What a DUF1330 domain protein asks of a nanobody

The target is a DUF1330 domain-containing protein from Actinomycetes.

Target sequence: MTVRLCALLWPHDGKDTELRRYEDAVLPLLTEHGGTLVARETVTRTSPDDPLEIHVLEFRDQAGLDGYLTDPRRLALEDDRVRAIARSQVLRLRA
Starting nanobody, numbered one by one along the chain: QVQLQESGGGLVQAGGSLRLSCAASGNSQHGYYEGWYRQAPGKEREFVAAIWSNDIKFYADSVKGRFTISRDNAKNTVYLQMNSLKPEDTAVYYCASVWFTYWGQGTQVTVSS

Predicted complex (target, then binder):
């Protein structure tokens, strides 16, 4: 069963570049887990309540998503993630 | 949305133990991945430990052998058992999930020498 996700990402104050750098490093790992970056959008933020980036991801199946989330290369960057990203929200989308 | 609530912090002497809890609030449950993070005064927030739904666990080098992360699915709660505490473990501790990360108030752990 295909898994479609929408991720909303908010940086810490002054950490826009660090958020982008972290995502640049982990998003290429998607293809090794049957995942696809369908869209990567930068929001024209009008308030702090707006995310900086919105991603639409698609995985061939749940095992692909599980593999991506637990990929050791992604996990090695956890300190970078927490330093850059103040808030995140992931929505499951209809496939 | 998931709201995660940390509890179990306090004051303890070096060598002591504490158990932190991370419970989901609202109408949601814990996500697929839950982690503990900490921030000491004047330092960057850092990773401490994580657990996945398949019970795979990872620890920062600084806590390996002293801290244990676990999950009680019946109670929808993730725990961090902290043993052999050191003054360097003094920090505010936070939990987060893959589905929702919000750095709220956390729970304060203070280890006196």
């Amino acid at each position: 069963m295909t898994v479609r996700l929408c991720a909303l990402l908010w940086p810490h104050d002054g950490k826009d570049t660090e958020l982008r750098r972290y995502e640049d490093a982990v998003l290429p790992l998607l293809t090794e887990h049957g995942g696809t970056l369908v869209a990567r959008e930068t929001v024209t933020r009008t308030s702090p309540d707006d995310p900086l980036e919105i991603h639409v991801l698609e995985f061939r199946d749940q095992a692909g998503l599980d593999g991506y989330l637990t990929d050791p290369r992604r996990l090695a960057l956890e300190d970078d993630r927490v330093r850059a990203i103040a808030r995140s929200q992931v929505l499951r989308l209809r496939a | 949305q998931v709201q995660l609530q940390e509890s179990g912090g306090g004051l303890v002497q070096a060598g002591g133990s504490l158990r932190l809890s991370c419970a989901a609030s609202g109408n949601s449950q814990h996500g697929y991945y839950e982690g503990w993070y900490r921030q000491a005064p004047g330092k960057e927030r850092e990773f401490v430990a994580a657990i996945w739904s398949n019970d795979i666990k990872f620890y920062a080098d600084s806590v390996k052998g002293r801290f244990t992360i676990s999950r009680d699915n019946a109670k929808n709660t993730v725990y961090l058992q902290m043993n052999s505490l050191k003054p360097e473990d003094t920090a505010v501790y936070y939990c987060a999930s893959v589905w929702f990360t919000y750095w709220g108030q956390g729970t304060q752990v203070t280890v006196s020498s």

No laboratory measurements stand behind what follows: every structure and every effect on binding is a computational prediction.

Problem 1. The starting nanobody is the first reference, and the modelling cannot place it on the target with any certainty, so none of its contacts can be named. A variant carries four edits: Tyr33Leu in CDR1, and Val98Leu, Trp99Leu and Thr101Asp in CDR3. What happens to predicted binding?

Solution. This variant is predicted to diminish binding, and the starting nanobody remains the reference. The new side chains have no reliable placement either, so the contacts cannot explain the result. What can be said is that the edits remove two aromatic rings, Tyr33 and Trp99, and add a negative charge at 101.

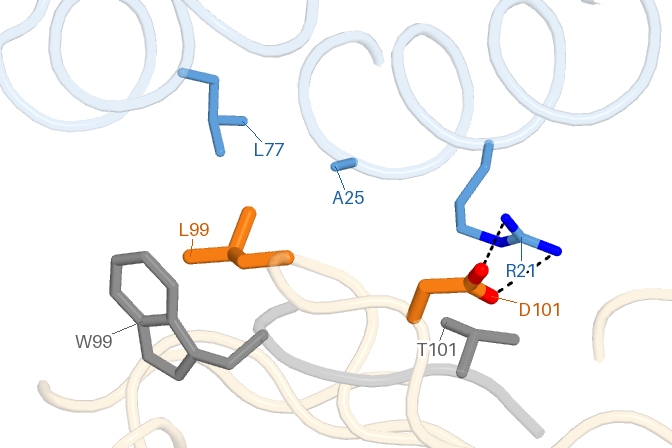
Close-up of Trp99Leu and Thr101Asp, with old side chains gray, new ones orange and the target's Arg21, Ala25 and Leu77 blue; the old binder is laid onto the new pose. Each close-up shows one of several predicted models, with close polar atoms joined by dashes; only those that persist from model to model count as bonds in the text.

Problem 2. Again from the starting nanobody, a variant combines Tyr32Met and Tyr33His in CDR1 with Trp99Arg and Tyr102Phe in CDR3. The old residues still have no dependable contacts. Does this mixture help?

Solution. Binding is again predicted to diminish, and the reference does not change. No side chain settles against the target in a way that can be trusted, so no cause can be read from the model. Trp99 has now been replaced by a greasy residue and by a positively charged one, each time in company.

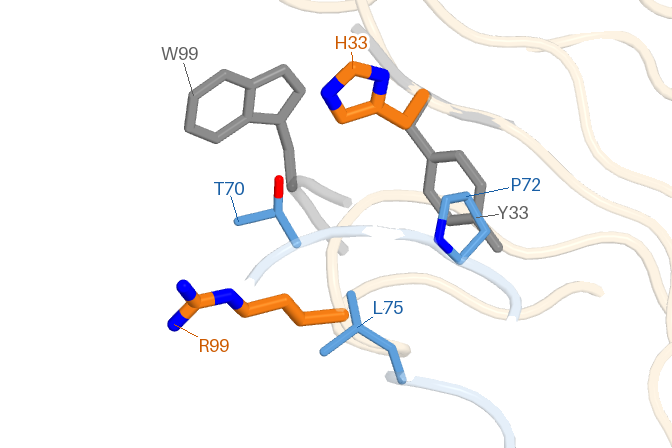
Close-up of Trp99Arg and Tyr33His beside the target's Thr70, Pro72 and Leu75, with the old binder laid onto the new pose.

Problem 3. Another variant of the starting nanobody has Tyr32Phe in CDR1, Trp52Phe and Phe58His in CDR2, and Trp99Asp in CDR3. As before, the old residues have no reliable contacts to lose. What does this set do?

Solution. It is predicted to boost binding by a large margin, and it becomes the new reference. The model now settles. Phe52 lies against Leu69, Thr70 and Leu75 on the target's helices. His58 rests on Leu75 and its side chain hydrogen-bonds to that residue's backbone. Asp99 sits against Val90, and its own backbone hydrogen-bonds to Ser88, both on target strands. Phe32 keeps no steady contact. A likely reason is that a greasy ring at 52 suits the largely nonpolar patch it meets, but four edits arrived together and none can be credited alone.

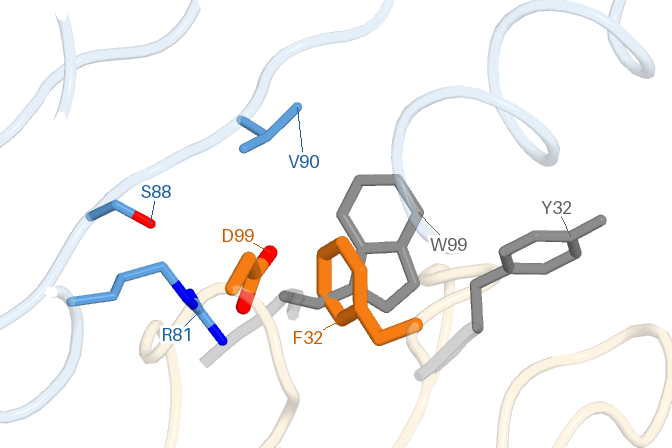
Close-up of Trp99Asp and Tyr32Phe beside the target's Arg81, Ser88 and Val90, with the old binder laid onto the new pose.

Problem 4. In the reference, the CDR2 residue His58 rests on the target's Leu75 and hydrogen-bonds to its backbone. The single edit His58Asn offers a smaller polar side chain. Is it an adequate substitute?

Solution. The edit is predicted to diminish binding, so His58 stays in the reference. Asn58 gives up Leu75 and hydrogen-bonds to the target's Gln62 instead, in a different overall pose. Perhaps the shorter side chain, with no ring, cannot cover Leu75 as histidine does.

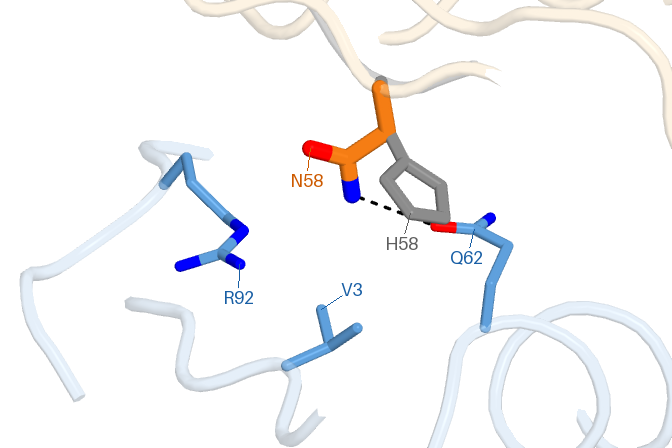
Close-up of His58Asn beside the target's Val3, Gln62 and Arg92, with the old binder laid onto the new pose.

Problem 5. The same His58, with the same two contacts to Leu75, is now changed by the single edit His58Lys. Does a long, positively charged side chain do better or worse?

Solution. Predicted binding is about the same, and the reference keeps His58. Lys58 still lies against Leu75, though the hydrogen bond to its backbone is gone. The binder's framework residue Tyr37 also loses its contacts with the target's Glu78 and Arg81. The shared feature is the cover over Leu75, which lysine's long carbon chain can plausibly supply; the contacts do not show why the other losses cost nothing.

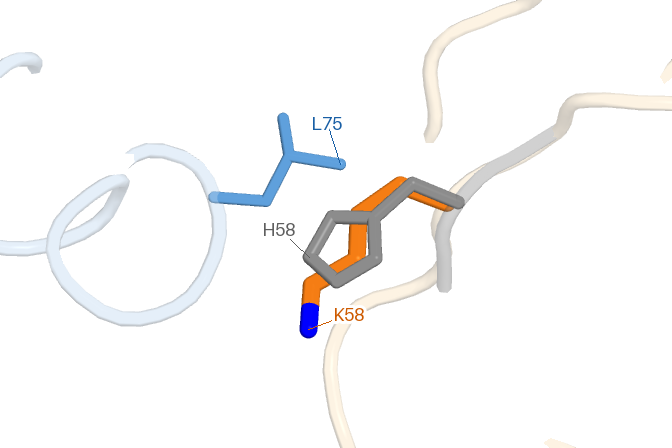
Close-up of His58Lys beside the target's Leu75.

Problem 6. Four edits are made to the reference: Tyr33Asp in CDR1, Asn54Ser in CDR2, and Asp99Pro and Phe100Tyr in CDR3. Tyr33 hydrogen-bonds to the target's Asp66 and lies on Leu69, while Asn54 only grazes Asp66. Asp99 has its contacts with Ser88 and Val90, and Phe100 covers Arg81, Val82, Ile85 and Arg87. What is the combined effect?

Solution. A large loss of binding is predicted, and the reference stands. The pose shifts. Asp33 keeps only a faint touch on Leu69, and Ser54 one on Thr70. Pro99 retains both contacts of Asp99, yet Tyr100 leaves its old patch for Gln89 and the backbone of Val90. Elsewhere, Glu44 loses its salt bridge with Lys15 and Val98 its backbone hydrogen bond to Arg81, while Thr101 gains a hydrogen bond to Arg81. One probable contributor is Asp33, which brings a negative charge towards the negative Asp66, but the edits cannot be separated.

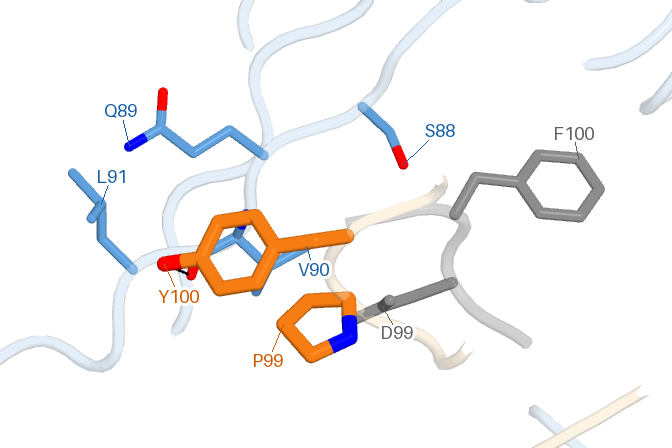
Close-up of Phe100Tyr and Asp99Pro beside the target's Ser88, Gln89, Val90 and Leu91, with the old binder laid onto the new pose.

Problem 7. The reference's Phe52, in CDR2, lies across Leu69, Thr70 and Leu75. Val98, in CDR3, hydrogen-bonds to Arg81 through its backbone. Phe52Leu and Val98Ile are introduced together. Can these similar greasy residues stand in?

Solution. The pair is predicted to diminish binding greatly, and the reference is unchanged. Leu52 reaches only Thr70, while Ile98 keeps the backbone bond to Arg81. Tyr37 loses a hydrogen bond to Arg81. The contacts point towards the smaller, non-aromatic side chain at 52, though this variant does not prove it.

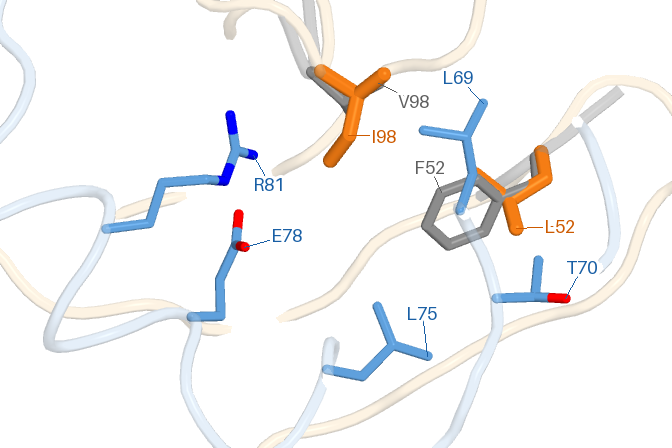
Close-up of Phe52Leu and Val98Ile beside the target's Leu69, Thr70, Leu75, Glu78 and Arg81.

Problem 8. Thr101, in CDR3, makes only glancing contact with Ser88, Gln89 and Val90 on the target's strands. The single edit Thr101Ser removes a methyl group and keeps the hydroxyl. Does so small a trim matter?

Solution. It is predicted to boost binding, and Ser101 joins the reference. The serine side chain hydrogen-bonds to the backbone of Ser88, although Tyr37 loses its contacts with Glu78 and Arg81. Perhaps the slimmer side chain lets its hydroxyl come closer to the strand.

Problem 9. Phe100, in CDR3, covers Arg81, Val82, Ile85 and Arg87 of the target, and shares a backbone-to-backbone hydrogen bond with Ser88. The lone edit Phe100Leu keeps the residue greasy but removes the ring. Is greasiness enough?

Solution. Apparently not: the edit is predicted to diminish binding by a large amount, and Phe100 stays in the reference. Leu100 keeps the backbone bond and still meets Arg81 and Ile85, but loses Val82 and Arg87. Ile56 also drops its contact with Thr70, while Tyr37 gains a hydrogen bond to Glu78. The likely reason is that leucine is too small to span the whole patch.

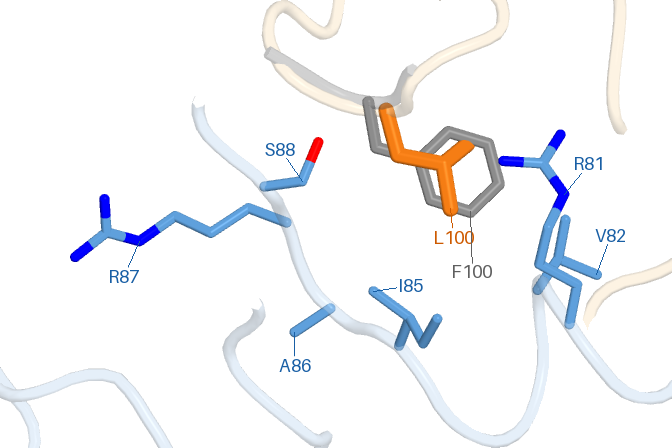
Close-up of Phe100Leu beside the target's Arg81, Val82, Ile85, Ala86, Arg87 and Ser88.

Problem 10. Phe52 returns, still lying on Leu69, Thr70 and Leu75. This time Phe52Met is the only edit, swapping the ring for a flexible greasy chain. How does it fare?

Solution. Binding is predicted to fall heavily, and the reference keeps Phe52. Met52 touches Thr70 alone, so both leucines lose their cover from this position. With nothing else edited, the loss belongs to this position, and the broad ring of phenylalanine probably suits the patch better.

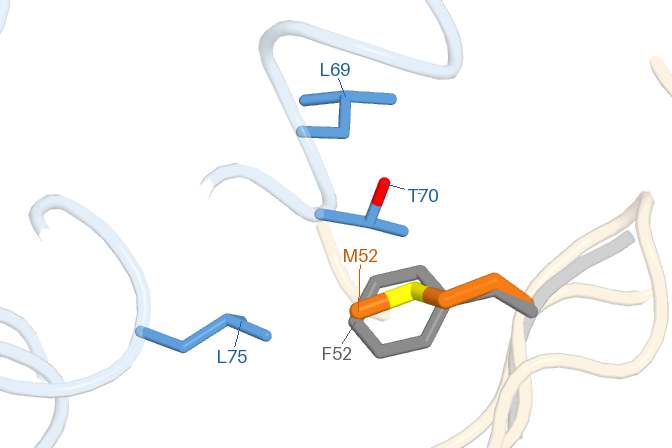
Close-up of Phe52Met beside the target's Leu69, Thr70 and Leu75.

Problem 11. A variant of the reference joins Glu34Leu in CDR1, Asp55Gly and His58Asn in CDR2, and Phe100Gly in CDR3. Glu34 and Asp55 have no steady contact with the target. His58 and Phe100 hold their usual places, on Leu75 and on the patch from Arg81 to Arg87. What follows?

Solution. The variant is predicted to diminish binding severely, and the reference stands. Leu34 and Gly55 are as idle as the residues they replace. Asn58 still rests on Leu75 but without the hydrogen bond, and Gly100 keeps only the backbone bond to Ser88. Phe52 loses Leu75 and Glu44 its salt bridge with Lys15, while Tyr37 gains a hydrogen bond to Arg81. Having no side chain, Gly100 cannot cover the patch, which probably accounts for part of the fall.

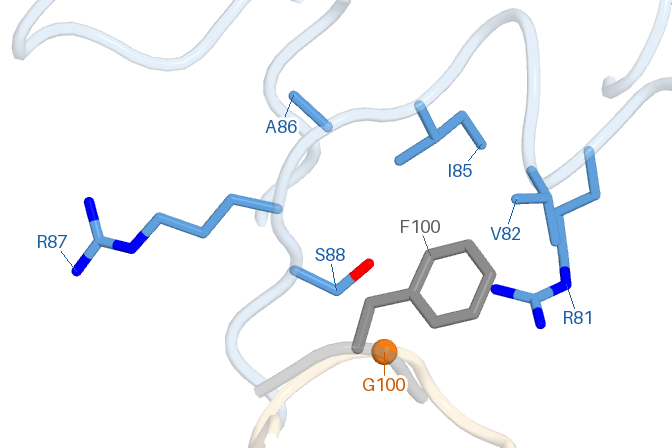
Close-up of Phe100Gly beside the target's Arg81, Val82, Ile85, Ala86, Arg87 and Ser88.

Problem 12. Ile56, in CDR2, rests against Thr70 on a target helix. The single edit Ile56Asp exchanges a greasy side chain for a negatively charged one. Can this spot accept it?

Solution. The prediction is a large drop in binding, so Ile56 remains in the reference. Asp56 scarcely meets Thr70, and the hydrogen bonds from His58 to Leu75 and from Phe100 to Ser88 vanish. The binder's Glu46 also ends up near the target's Asp79, another negative charge. New contacts from Tyr37 to Glu78 and from Trp103 to Val82 do not make up for this. The charge itself probably prefers water to this contact.

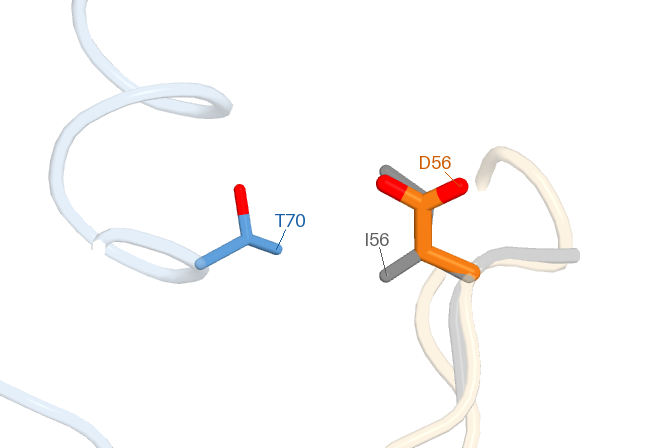
Close-up of Ile56Asp beside the target's Thr70.

Problem 13. Two neighbours in CDR3 change together: Asp99Asn and Phe100Leu. Asp99 lies on Val90 and its backbone bonds to Ser88; Phe100 covers its four-residue patch and also bonds to Ser88. Does removing the charge at 99 alter the picture?

Solution. The pair is predicted to diminish binding greatly, and the reference is kept. Asn99 preserves both contacts of Asp99. Leu100 again holds only Arg81 and Ile85, and here loses the backbone bond to Ser88 too; Tyr37 gains a hydrogen bond to Arg81. Since Phe100Leu alone also gives a large loss, the missing ring is a sufficient explanation, and the effect of Asn99 stays unknown.

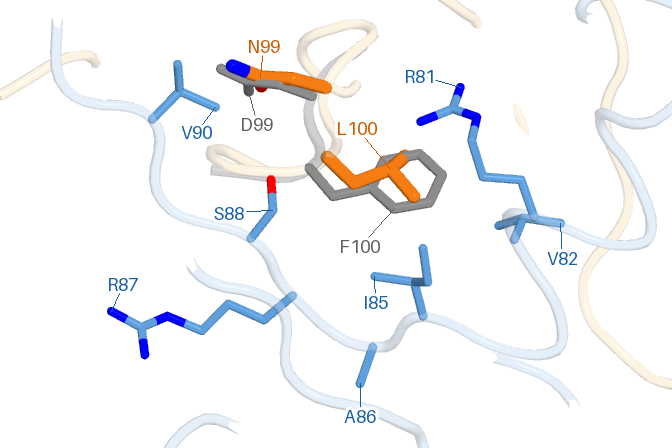
Close-up of Phe100Leu and Asp99Asn beside the target's Arg81, Val82, Ile85, Ala86, Arg87, Ser88 and Val90.

Problem 14. His30 and Glu34, both in CDR1, make no steady contact with the target in the reference. His30Ser and Glu34Leu are introduced together. Can edits to two idle residues change anything?

Solution. They are predicted to boost binding, and both enter the reference. Ser30 now hydrogen-bonds through its backbone to Arg92 on a target strand, while Leu34 still touches nothing steadily. The framework residue Arg45 gains a side-chain hydrogen bond to the backbone of Ala86, and Phe47 loses a backbone bond to Asp79. The small serine may let the loop come nearer, but the two edits were not tested apart.

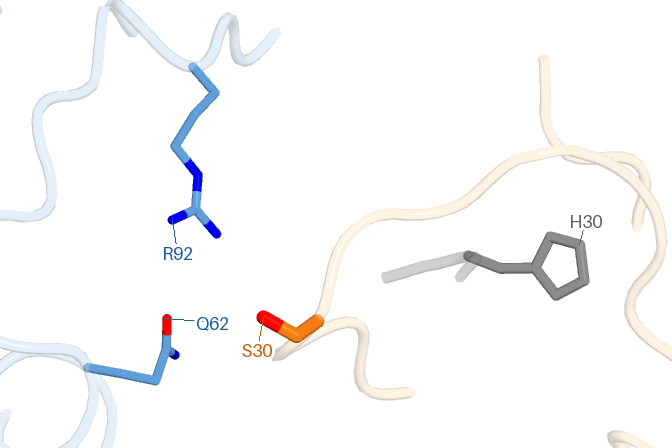
Close-up of His30Ser beside the target's Gln62 and Arg92, with the old binder laid onto the new pose.

Problem 15. The reference's Gly31, in CDR1, just grazes the target's Gln62, and His58 keeps its two contacts with Leu75. Gly31His and His58Tyr are made together. What is the effect?

Solution. The pair is predicted to diminish binding, and neither edit is carried forward. Tyr58 reproduces both contacts of His58. His31, however, has no steady contact, and its neighbour Ser30 loses the backbone bond to Arg92. The bulk added at 31 may disturb the loop, though the fault cannot be assigned with certainty.

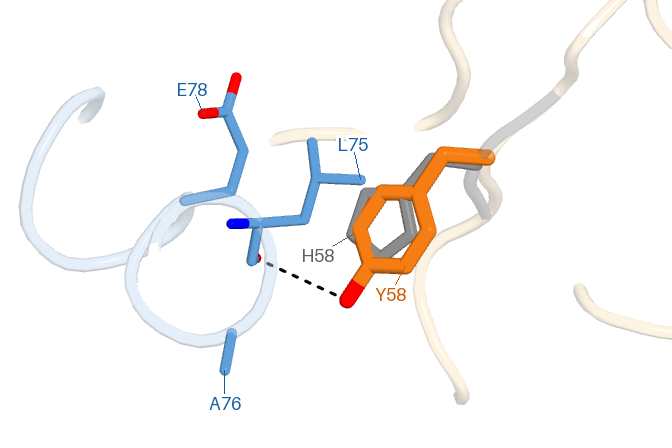
Close-up of His58Tyr beside the target's Leu75, Ala76 and Glu78.

Problem 16. Four edits meet in one variant: Gly31Arg and Tyr33Phe in CDR1, His58Phe in CDR2 and Asp99Gly in CDR3. Gly31 grazes Gln62. Tyr33 hydrogen-bonds to Asp66 and lies on Asp66 and Leu69, His58 holds Leu75, and Asp99 meets Ser88 and Val90. Does the binder keep its place?

Solution. A large loss of binding is predicted, and the reference stays as it is. The model no longer gives a placement that can be relied on, so the new residues have no contacts worth naming. The set removes polar groups at 33, 58 and 99 at once, which may matter, but the contacts cannot say which edit does the harm.

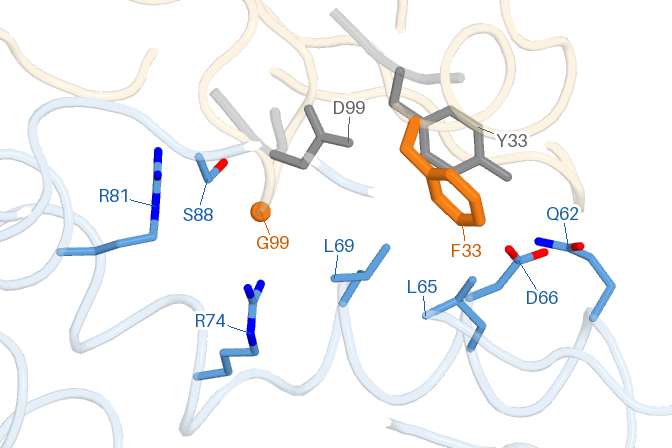
Close-up of Tyr33Phe and Asp99Gly beside the target's Gln62, Leu65, Asp66, Leu69, Arg74, Arg81 and Ser88.

Problem 17. This variant carries Tyr33Phe in CDR1, Phe52Leu and Ile56Pro in CDR2, and Val98Phe in CDR3. Tyr33 meets Asp66 and Leu69, Phe52 covers Leu69, Thr70 and Leu75, Ile56 rests on Thr70, and Val98 bonds to Arg81 through its backbone. Can a larger residue at 98 pay for changes elsewhere?

Solution. The variant is predicted to diminish binding by a wide margin, leaving the reference intact. Phe98 does gain ground, lying on Leu69, Leu75, Glu78 and Arg81 while keeping its backbone bond. But Phe33 touches only Leu69, Leu52 only Thr70, and Pro56 nothing steadily. Ser30, Arg45 and Ser53 lose their hydrogen bonds to Arg92, Ala86 and Asp66, while Tyr37 and Phe47 gain contacts with Glu78 and Asp79. Phe33 lacks the hydroxyl of tyrosine, which fits the lost bond to Asp66, though the overall fall has no single proven source.

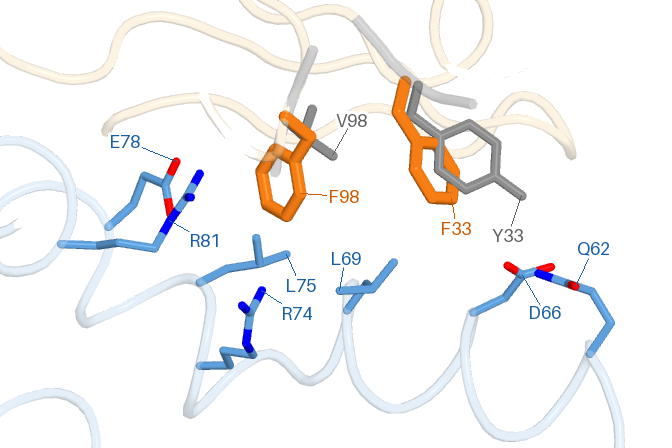
Close-up of Val98Phe and Tyr33Phe beside the target's Gln62, Asp66, Leu69, Arg74, Leu75, Glu78 and Arg81.

Problem 18. Ser30Lys and Tyr33Trp in CDR1, Ser53Asn in CDR2 and Phe100Met in CDR3 are combined. Ser30 bonds to Arg92 through its backbone, Tyr33 and Ser53 both hydrogen-bond to Asp66, and Phe100 covers its patch from Arg81 to Arg87. What does the exchange bring?

Solution. Binding is predicted to diminish greatly, and the reference holds. Trp33 spreads over Asp66, Leu69 and Thr70 but makes no hydrogen bond to Asp66. Lys30 and Asn53 have no steady contact. Met100 keeps Arg81, Ile85 and the bond to Ser88, yet loses Val82 and Arg87. Phe52 lets go of Leu69, while Ser101 gains a hydrogen bond to the backbone of Ser88. Losing the ring at 100 probably contributes, as leucine's result there suggests, but its share is not isolated.

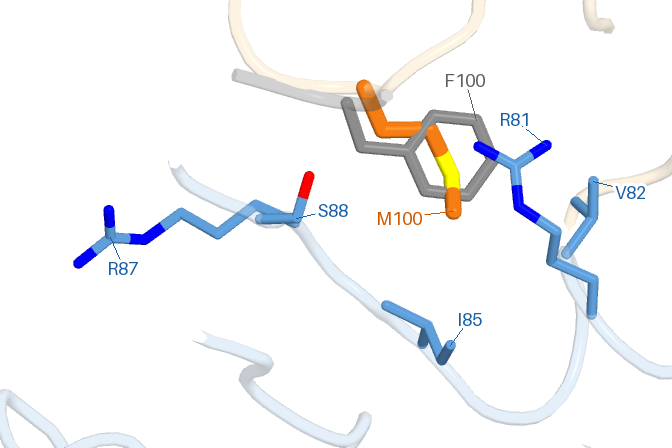
Close-up of Phe100Met beside the target's Arg81, Val82, Ile85, Arg87 and Ser88.

Problem 19. One variant brings together Phe52Leu and His58Asn in CDR2 with Val98Ile and Phe100Gly in CDR3. The old residues hold, in turn, the Leu69, Thr70 and Leu75 patch, Leu75 itself, Arg81 through the backbone, and the patch from Arg81 to Arg87. How much is lost?

Solution. The variant is predicted to diminish binding, plainly though not by the largest margin, and the reference survives. Leu52 keeps Thr70 and Leu75, Asn58 just reaches Leu75, and Gly100 hardly meets Arg81 and Ser88. Ile98 adds contact with Leu69 and a backbone bond to Arg74 beside the one to Arg81. Ser30 moves from Arg92 to Gln62, Tyr33 trades Leu69 for Thr70, and Arg45 and Ser53 lose their bonds to Ala86 and Asp66. Reduced side-chain cover at 52 and 100 is the likeliest weakness; the gains around 98 may soften it.

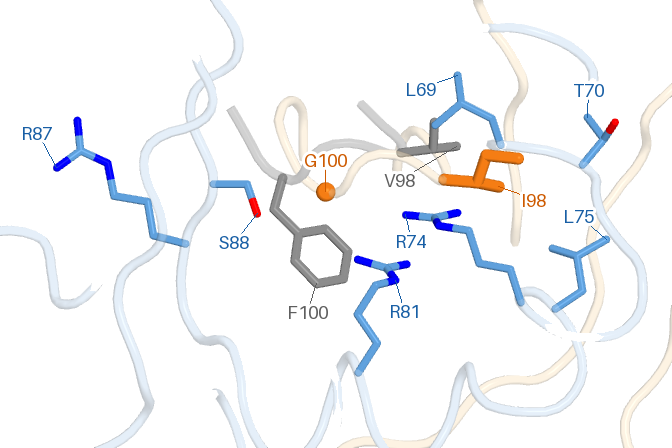
Close-up of Phe100Gly and Val98Ile beside the target's Leu69, Thr70, Arg74, Leu75, Arg81, Arg87 and Ser88.

The best design overall is therefore the reference as it stood after His30Ser and Glu34Leu. It also carries Tyr32Phe, Trp52Phe, Phe58His, Trp99Asp and Thr101Ser, and it is predicted to bind far better than the starting nanobody.

Final sequence: QVQLQESGGGLVQAGGSLRLSCAASGNSQSGFYLGWYRQAPGKEREFVAAIFSNDIKHYADSVKGRFTISRDNAKNTVYLQMNSLKPEDTAVYYCASVDFSYWGQGTQVTVSS

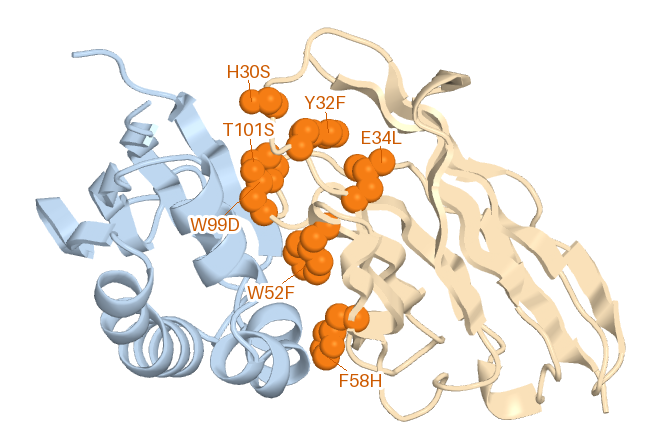
The whole final complex, with the target pale blue, the binder pale orange and the side chains that differ from the start shown as orange spheres.

What this target wants, as far as the predictions go, is a binder that lays greasy side chains over its helices and runs CDR3 along its strand. The clearest demands are at two aromatic positions. Phe52 covers Leu69, Thr70 and Leu75, and Phe100 covers Arg81, Val82, Ile85 and Arg87; methionine at 52 and leucine at 100 are each costly on their own. Position 56 favors a greasy residue against Thr70, and a negative charge there is to be avoided. Position 58 needs enough reach to cover Leu75: histidine and lysine are predicted to serve equally, asparagine less well. At 101, a small serine is favored over threonine.

Other lessons are less certain, because the edits came in groups. Tyr33 and Ser53 both hydrogen-bond to Asp66, and no variant that replaced Tyr33 did better, so a side chain that can hydrogen-bond looks sensible at each. Ser30 and Asp99 belong to sets predicted to help, but both bond to the target through their backbones, and the value of their side chains is unproven. Val98 also works through its backbone, and larger residues there were never tested alone on a settled pose. In the framework, Glu44 forms salt bridges with Lys15 and Arg83, and Arg45 bonds to the backbone of Ala86, so the predictions favor leaving both in place.